Fitting a nanobody to the sheet of ribosomal protein bS6

The site on small ribosomal subunit protein bS6 from Candidatus Levybacteria poses a problem of mixed chemistry. Its strands expose valines, leucines and a phenylalanine among charged and polar residues, so a binder must cover greasy surface while leaving polar groups with water or a partner. All structures and binding outcomes here are computational predictions, not measured in any experiment.

Target sequence: MRKYQLVVVLKPDLKKDQKDKLFTDVKKLMGNVSGDKLESLGEKKLSYPIKRERRGEFAVLAFEADNIAQDFNKRIGIKEEVLRHLLVRN

Starting nanobody: QVQLVESGGGLVQAGGSLRLSCAASRRDGIIFRMAWFRQAPGKEREFVAKIDFIGRTTTYGDSVKGRFTISRDNAEYLVYLQMDSLKPEDTAVYYCAALVVEDLGDGLRPGYYWGQGTQVTVSS

In silico complex, binder last:
């Protein structure tokens, strides 16, 4: 198992239930993950507007997995709530 | 851009203690990890310790486990290396490093930054 961190920039003003559903969906897109921990880094100004948003909530999902679904980057990119993402491998 | 400044190096007798500090200045982006490495004359750079800011995990090199402790300030990107039970073989230049994720307009990108180092000398 390898350790990963998924950095996301989310639309501002998502409610808790919206974020909970989003991260449930995101984990399903990844495949079989374990030991996940989500940490919000707060809302920050964006260096330029993304999907007409000037601010975004930065968050990191730390987790372990043997592998990540090959189509993960494509499918998370479709999510309206996700302005940016980056998967970081340890 | 992120600039890293180490401090706290110096001369100390074997068995003694020293605390190094590393401060990130001109902080842009998200600092994911800060770490200490060291390099003695004629040797390759050696991993000493790292602290992940996400998940709060610490990891140590085998040669320093139980003697060194890495920690961070709660409010700032300021990291400490507490070095106890120092030995002459701990003599080296100690470097701070950081893994930073930045938004560069076309996406998020990881970047690695290094300080200029601080000398630690342990005399017998």
């Amino acid at each position: 198992m390898r350790k990963y961190q998924l950095v996301v920039v989310l639309k501002p003003d998502l409610k808790k239930d919206q974020k909970d559903k989003l991260f449930t969906d995101v984990k399903k897109l990844m495949g079989n993950v374990s030991g996940d921990k989500l940490e919000s880094l707060g809302e920050k100004k964006l260096s330029y507007p993304i999907k007409r948003e000037r601010r975004g909530e930065f968050a990191v999902l730390a987790f372990e997995a043997d592998n990540i679904a090959q189509d993960f980057n494509k499918r998370i990119g479709i999510k309206e709530e996700v302005l940016r993402h980056l998967l970081v491998r340890n | 851009q992120v600039q890293l400044v180490e401090s706290g190096g110096g001369l100390v007798q074997a068995g003694g203690s020293l605390r190094l500090s590393c401060a990130a200045s001109r902080r842009d982006g998200i600092i994911f990890r800060m770490a200490w490495f060291r390099q003695a004359p004629g040797k390759e750079r050696e991993f000493v310790a790292k602290i992940d800011f996400i998940g709060r995990t610490t990891t140590y090199g085998d040669s320093v486990k139980g003697r060194f402790t890495i920690s961070r300030d709660n409010a700032e990107y300021l990291v400490y290396l507490q070095m106890d039970s120092l030995k002459p073989e701990d003599t080296a230049v100690y470097y701070c490093a950081a893994l930073v994720v930045e938004d560069l307009g076309d996406g998020l990108r990881p970047g690695y930054y290094w300080g200029q180092g601080t000398q630690v000398t342990v005399s017998s």

Numbering runs sequentially along each chain, not by an antibody scheme. The nanobody begins with all three binding loops on the target: CDR1 through Ile30, Phe32 and Arg33, CDR2 through Ile54, and CDR3 through Val101, Gly105 and Leu108. Each step alters the best design so far, the incumbent, and is compared with it on predicted interface quality.

Step 1. What follows from changing glycine 107 to aspartate in CDR3?

Result: The calculation disfavors it, and the incumbent stays. Gly107 only grazes the target's Arg84, and with aspartate the binder cannot be placed reliably. The loop may need glycine's small size or flexibility.

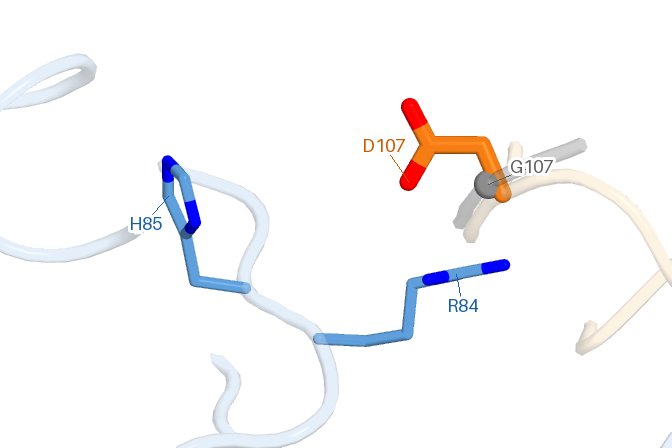
Glycine 107 to aspartate, with the old residue in gray, the new in orange, and target Arg84 and His85 in blue. The close-ups each come from a single predicted structure, whose polar contacts are dashed; a bond that most other predictions lack is treated as absent in the text.

Step 2. How does isoleucine 30 to leucine fare in CDR1?

Result: Predicted affinity is about level, so isoleucine remains. Ile30 rests against target Leu41 and Phe58, whereas leucine keeps only Leu41. Elsewhere, binder Asp103 gains a salt bridge to target Arg84, which may offset the loss.

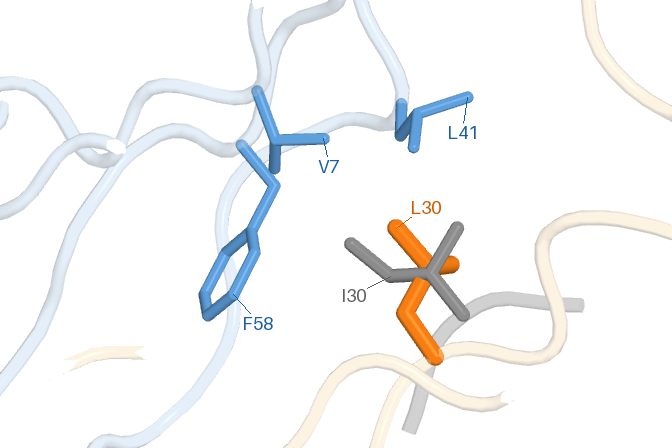
Isoleucine 30 to leucine, beside target Val7, Leu41 and Phe58.

Step 3. What does leucine 108 to tyrosine do in CDR3?

Result: By the model, this variant is less likely to bind, and it is dropped. Leu108 nestles among target Val7, Val9, Arg84, His85 and Leu86, while tyrosine yields no dependable complex. Its larger, hydroxyl-tipped ring probably fits this largely nonpolar spot poorly.

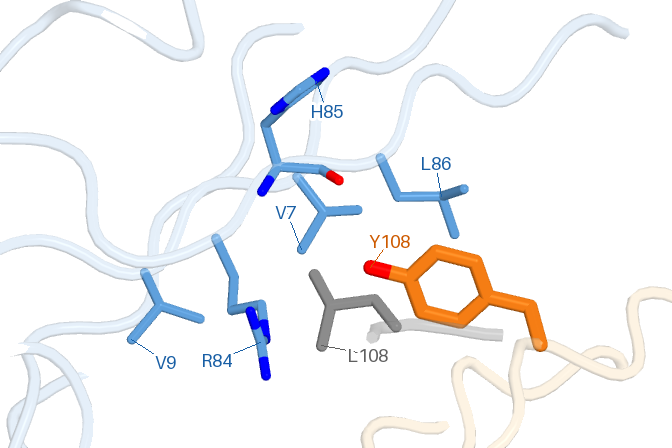
Leucine 108 to tyrosine, overlaid on the earlier pose with target Val7, Val9, Arg84, His85 and Leu86.

Step 4. What comes of lysine 50 to arginine in CDR2, together with aspartate 103 to glutamate in CDR3?

Result: The modelled interface improves, and both changes enter the incumbent. Binder position 50 has no lasting target contact before or after. Asp103 merely brushed the target, but Glu103 hydrogen-bonds to target Ser47, including its backbone, lies against Ser47 and Arg84, and forms a salt bridge with Arg84. Binder Val101 also gains contact with target Val7, and binder Asp106 with target Tyr48. Glutamate's extra reach is a plausible explanation, although the paired changes cannot be credited separately.

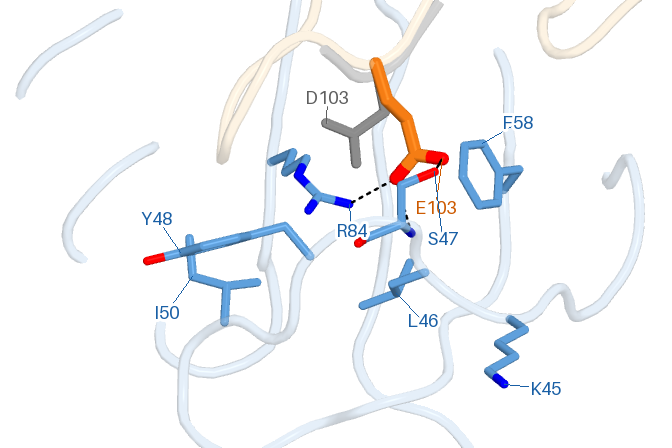
Aspartate 103 to glutamate, with target Lys45, Leu46, Ser47, Tyr48, Ile50, Phe58 and Arg84.

Step 5. How does the design respond to glycine 55 to threonine in CDR2 and glycine 105 to proline in CDR3?

Result: Predicted affinity rises, and the pair is carried forward. Position 55 trades a faint contact with target Glu39 for faint ones with Gln5 and Ala62. The incumbent's Gly105 only skimmed target Tyr48 and Arg84, whereas proline sits against Tyr48 and makes a backbone hydrogen bond to Arg84. Proline's ring suits an aromatic neighbor and may steady the loop, but either change could be responsible.

Binder Asp52 also gains a hydrogen bond to target Gln5. Binder Glu103 meets target Phe58 but loses its salt bridge, and binder Asp106 comes off target Tyr48.

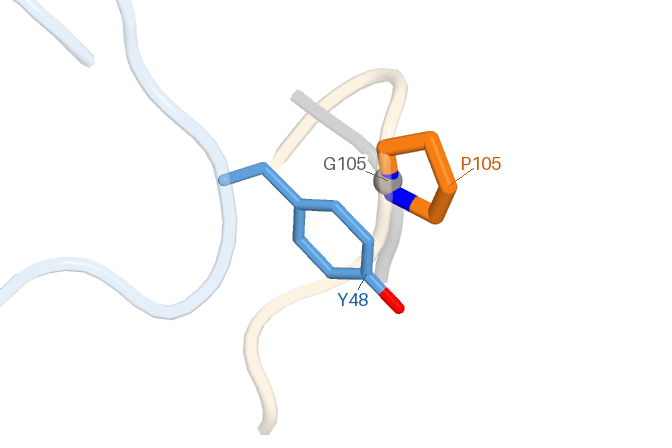
Glycine 105 to proline, next to target Tyr48.

Step 6. What about arginine 33 to tyrosine in CDR1, with glycine 107 to aspartate?

Result: The pair is disfavored by the calculation and set aside. Arg33 lies against target Asn90 and hydrogen-bonds to it, while tyrosine finds no consistent partner. Asp107 hardly engages target Arg84 despite their opposite charges, though binder Asp106 gains a backbone hydrogen bond there. Both changes may cost something, since Asp107 was also disfavored alone.

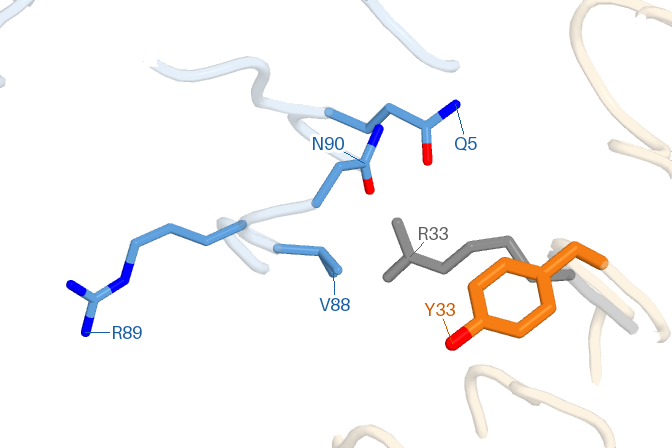
Arginine 33 to tyrosine, with target Gln5, Val88, Arg89 and Asn90.

Step 7. What is the effect of threonine 55 to serine in CDR2?

Result: Predicted affinity falls sharply, so threonine stays. Serine gives up the light touch on target Gln5 and Ala62, and binder Arg33 no longer rests against target Asn90. Threonine's branched side chain may help shape the loop, but these small contact differences do not explain so large a fall.

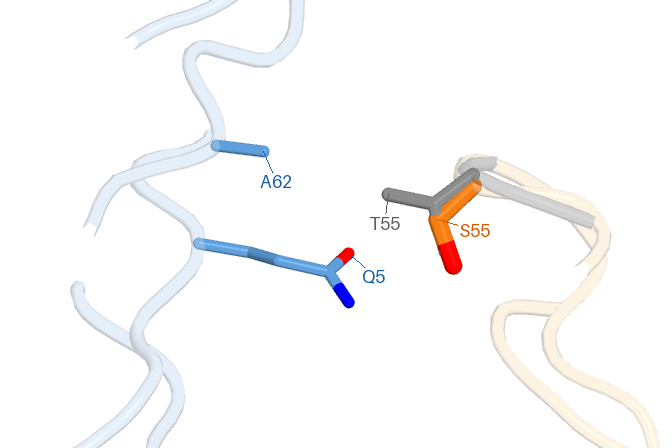
Threonine 55 to serine, near target Gln5 and Ala62.

Step 8. Where do proline 105 to isoleucine and glycine 107 to proline, both in CDR3, lead?

Result: The model rates this design far less likely to bind, and the incumbent stands. No trustworthy arrangement emerges to replace the one in which Pro105 engages target Tyr48 and Arg84. Moving proline's backbone restriction to a formerly flexible position could distort the loop just before binder Leu108.

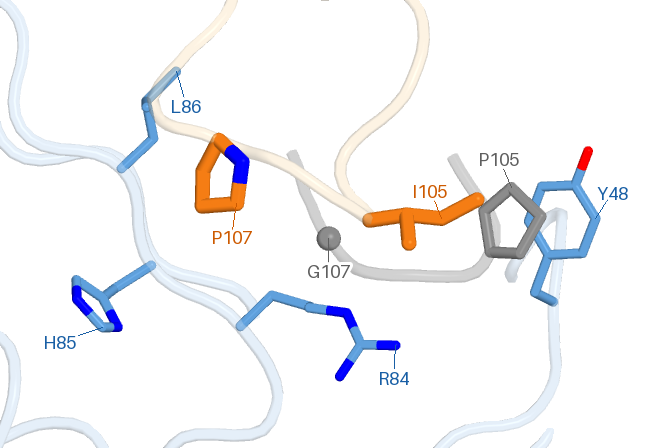
Proline 105 to isoleucine and glycine 107 to proline, overlaid on the earlier pose with target Tyr48, Arg84, His85 and Leu86.

Step 9. How do proline 105 to leucine and leucine 108 to tyrosine fare together?

Result: They are strongly disfavored by the calculation, and neither is kept. The changes replace both the ring against target Tyr48 and the leucine against target Val7, Val9 and Leu86, leaving the binder's placement uncertain. Tyrosine was already disfavored alone, so the share due to position 105 is unknown.

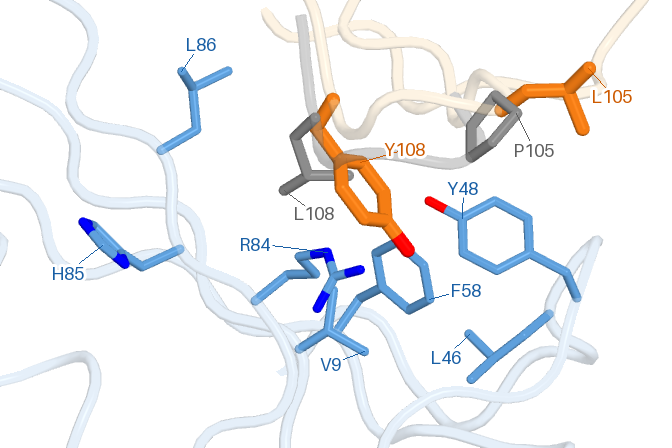
Proline 105 to leucine and leucine 108 to tyrosine, with target Val9, Leu46, Tyr48, Phe58, Arg84, His85 and Leu86.

Step 10. What happens with isoleucine 30 to arginine and phenylalanine 32 to alanine in CDR1?

Result: The modelled interface deteriorates greatly, and the variant is discarded. Arg30 keeps target Phe58 but leaves Leu41 and brings its positive charge close to target Lys44. Phe32 covered target Gln5, Val7 and Val60, none of which alanine holds. Charge repulsion and lost nonpolar cover are both plausible causes.

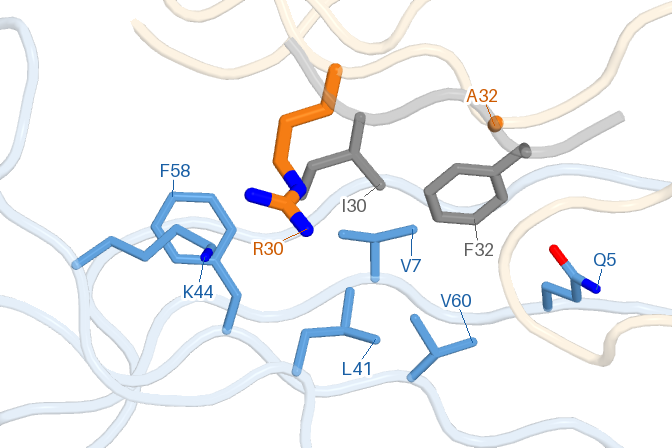
Isoleucine 30 to arginine and phenylalanine 32 to alanine, with target Gln5, Val7, Leu41, Lys44, Phe58 and Val60.

Step 11. What does leucine 108 to asparagine bring to CDR3?

Result: Predicted affinity falls steeply, and leucine is retained. The model finds no convincing complex with asparagine. It is close to leucine in size but polar, which suggests that the patch around target Val7, Val9 and Leu86 needs a hydrocarbon partner.

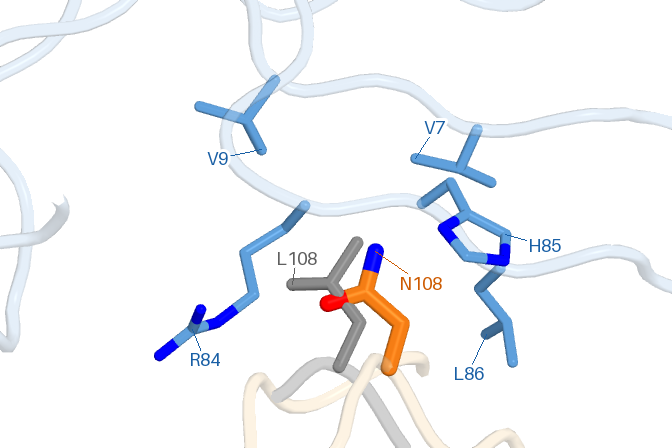
Leucine 108 to asparagine, overlaid on the earlier pose with target Val7, Val9, Arg84, His85 and Leu86.

Step 12. What follows from glutamate 103 to aspartate and proline 105 to aspartate?

Result: Binding becomes less likely, by the model, and the incumbent holds. Asp103 keeps target Ser47 and Phe58 and adds a salt bridge to Arg84, while Asp105 preserves proline's contacts. Binder Ile54 gains target Gln5, though binder Arg33 loses its packing against target Asn90. The contacts do not readily explain the outcome. Lost rigidity or crowded negative charge in an already acidic loop may outweigh the salt bridge.

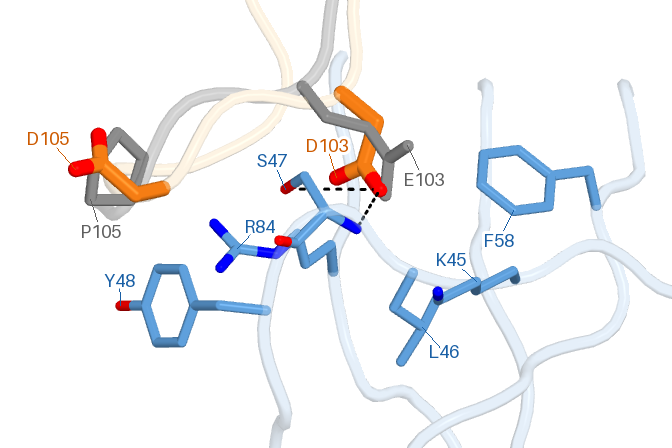
Glutamate 103 to aspartate and proline 105 to aspartate, with target Lys45, Leu46, Ser47, Tyr48, Phe58 and Arg84.

Step 13. How does phenylalanine 32 to leucine fare in CDR1?

Result: The calculation favors it, and it joins the incumbent. Leucine keeps target Val7 and Val60 and exchanges polar Gln5 for Val88, while binder Ile54 gains a backbone hydrogen bond to target Lys37. Made alone, this change earns the credit. A branched aliphatic side chain seems to fit the valines better than a flat ring.

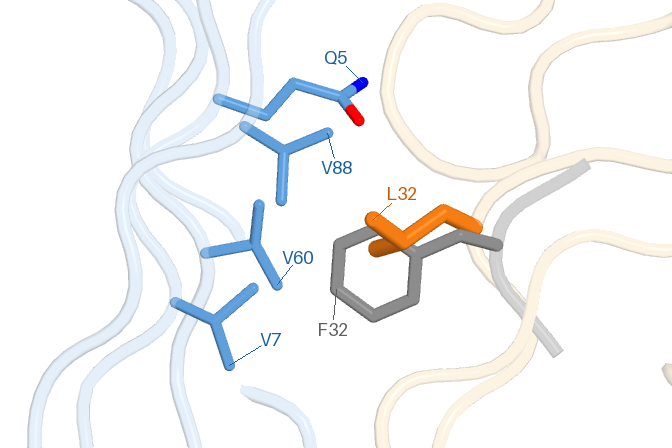
Phenylalanine 32 to leucine, with target Gln5, Val7, Val60 and Val88.

Step 14. What comes of arginine 33 to asparagine in CDR1 and proline 110 to alanine in CDR3?

Result: Predicted affinity is essentially unchanged, and the incumbent remains. Arg33 by now hydrogen-bonds to target Gln5 and Asn90, whereas asparagine scarcely reaches Asn90. Pro110 leans on target Leu86, and alanine only brushes Leu86 and Val88. The lost contacts appear dispensable, or are offset in some unseen way.

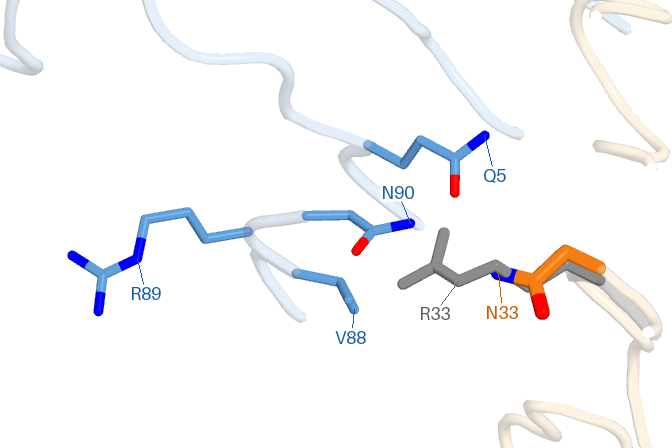
Arginine 33 to asparagine, with target Gln5, Val88, Arg89 and Asn90.

Step 15. What about arginine 33 to tyrosine with glutamate 103 to tyrosine?

Result: The modelled interface deteriorates, so neither is adopted. Tyr33 loses arginine's hydrogen bonds. Tyr103 lies against target Leu46, Ile50 and Phe58 and bonds to the backbone of Tyr48, but gives up Ser47. Binder Leu32 and Ile54 gain contacts with target Gln5 and Ala62 respectively, while binder Pro105 loses its bond to target Arg84. Since step 14 tolerates losing arginine, the cost may lie in tyrosine's bulk at 33 or in the rearranged CDR3 bonds.

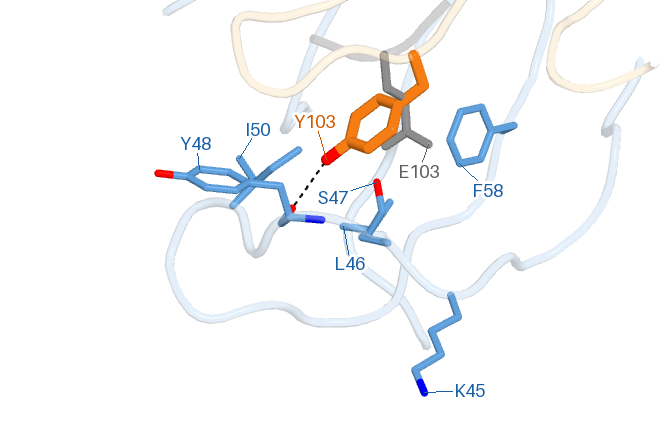
Glutamate 103 to tyrosine, with target Lys45, Leu46, Ser47, Tyr48, Ile50 and Phe58.

Step 16. How does the design respond to leucine 104 to methionine and leucine 108 to phenylalanine in CDR3?

Result: Predicted affinity falls, and both leucines stay. Leu104 only grazed target Tyr48, whereas Met104 makes a backbone hydrogen bond to target Arg84, as does binder Gly107. Phe108 keeps leucine's partners and adds target Val8 and Phe58. These added contacts leave the fall unexplained, though an awkwardly large ring would agree with the tyrosine results at 108.

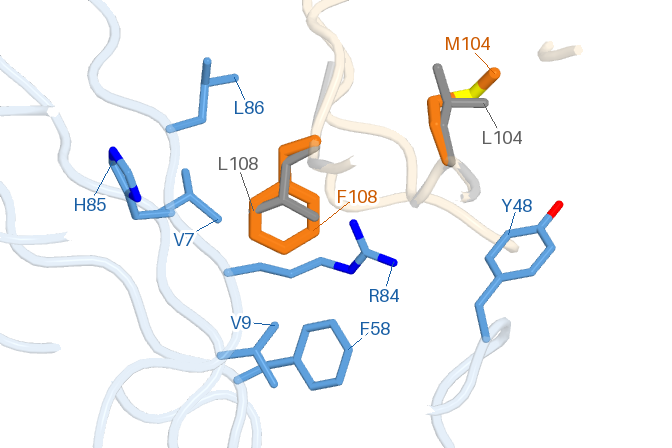
Leucine 104 to methionine and leucine 108 to phenylalanine, with target Val7, Val9, Tyr48, Phe58, Arg84, His85 and Leu86.

The best design overall is the incumbent from step 13. It carries phenylalanine 32 to leucine, lysine 50 to arginine, glycine 55 to threonine, aspartate 103 to glutamate and glycine 105 to proline. The calculation favors it strongly over the start and is confident of its interface.

Final sequence: QVQLVESGGGLVQAGGSLRLSCAASRRDGIILRMAWFRQAPGKEREFVARIDFITRTTTYGDSVKGRFTISRDNAEYLVYLQMDSLKPEDTAVYYCAALVVEELPDGLRPGYYWGQGTQVTVSS

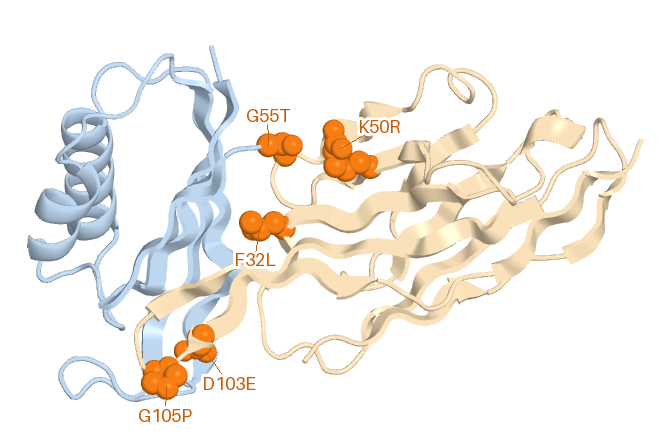
The whole final complex, with the target pale blue, the binder pale orange and the side chains that differ from the start as orange spheres.

On this target, the predictions favor medium-sized aliphatic side chains over the strands. Binder Leu108 covers the target's Val7, Val9 and Leu86, binder Leu32 its Val7, Val60 and Val88, and binder Ile30 its Leu41 and Phe58, with the binder's Ile54 and Val101 alongside. At the edge, the favored design has glutamate at 103 bonding to target Ser47 and proline at 105 against target Tyr48, though each arrived with another change. Threonine is preferred to serine at binder position 55, and glycine to aspartate at 107, despite little direct contact.

The predictions argue against polar or aromatic replacements for binder Leu108. With less certainty, because the changes came in pairs, they also discourage positive charge at 30, a very small side chain at 32, tyrosine at 33 and proline at 107. Side chains that fit the surface and preserve the loops' shape appear to count for more in the model than an added contact or salt bridge.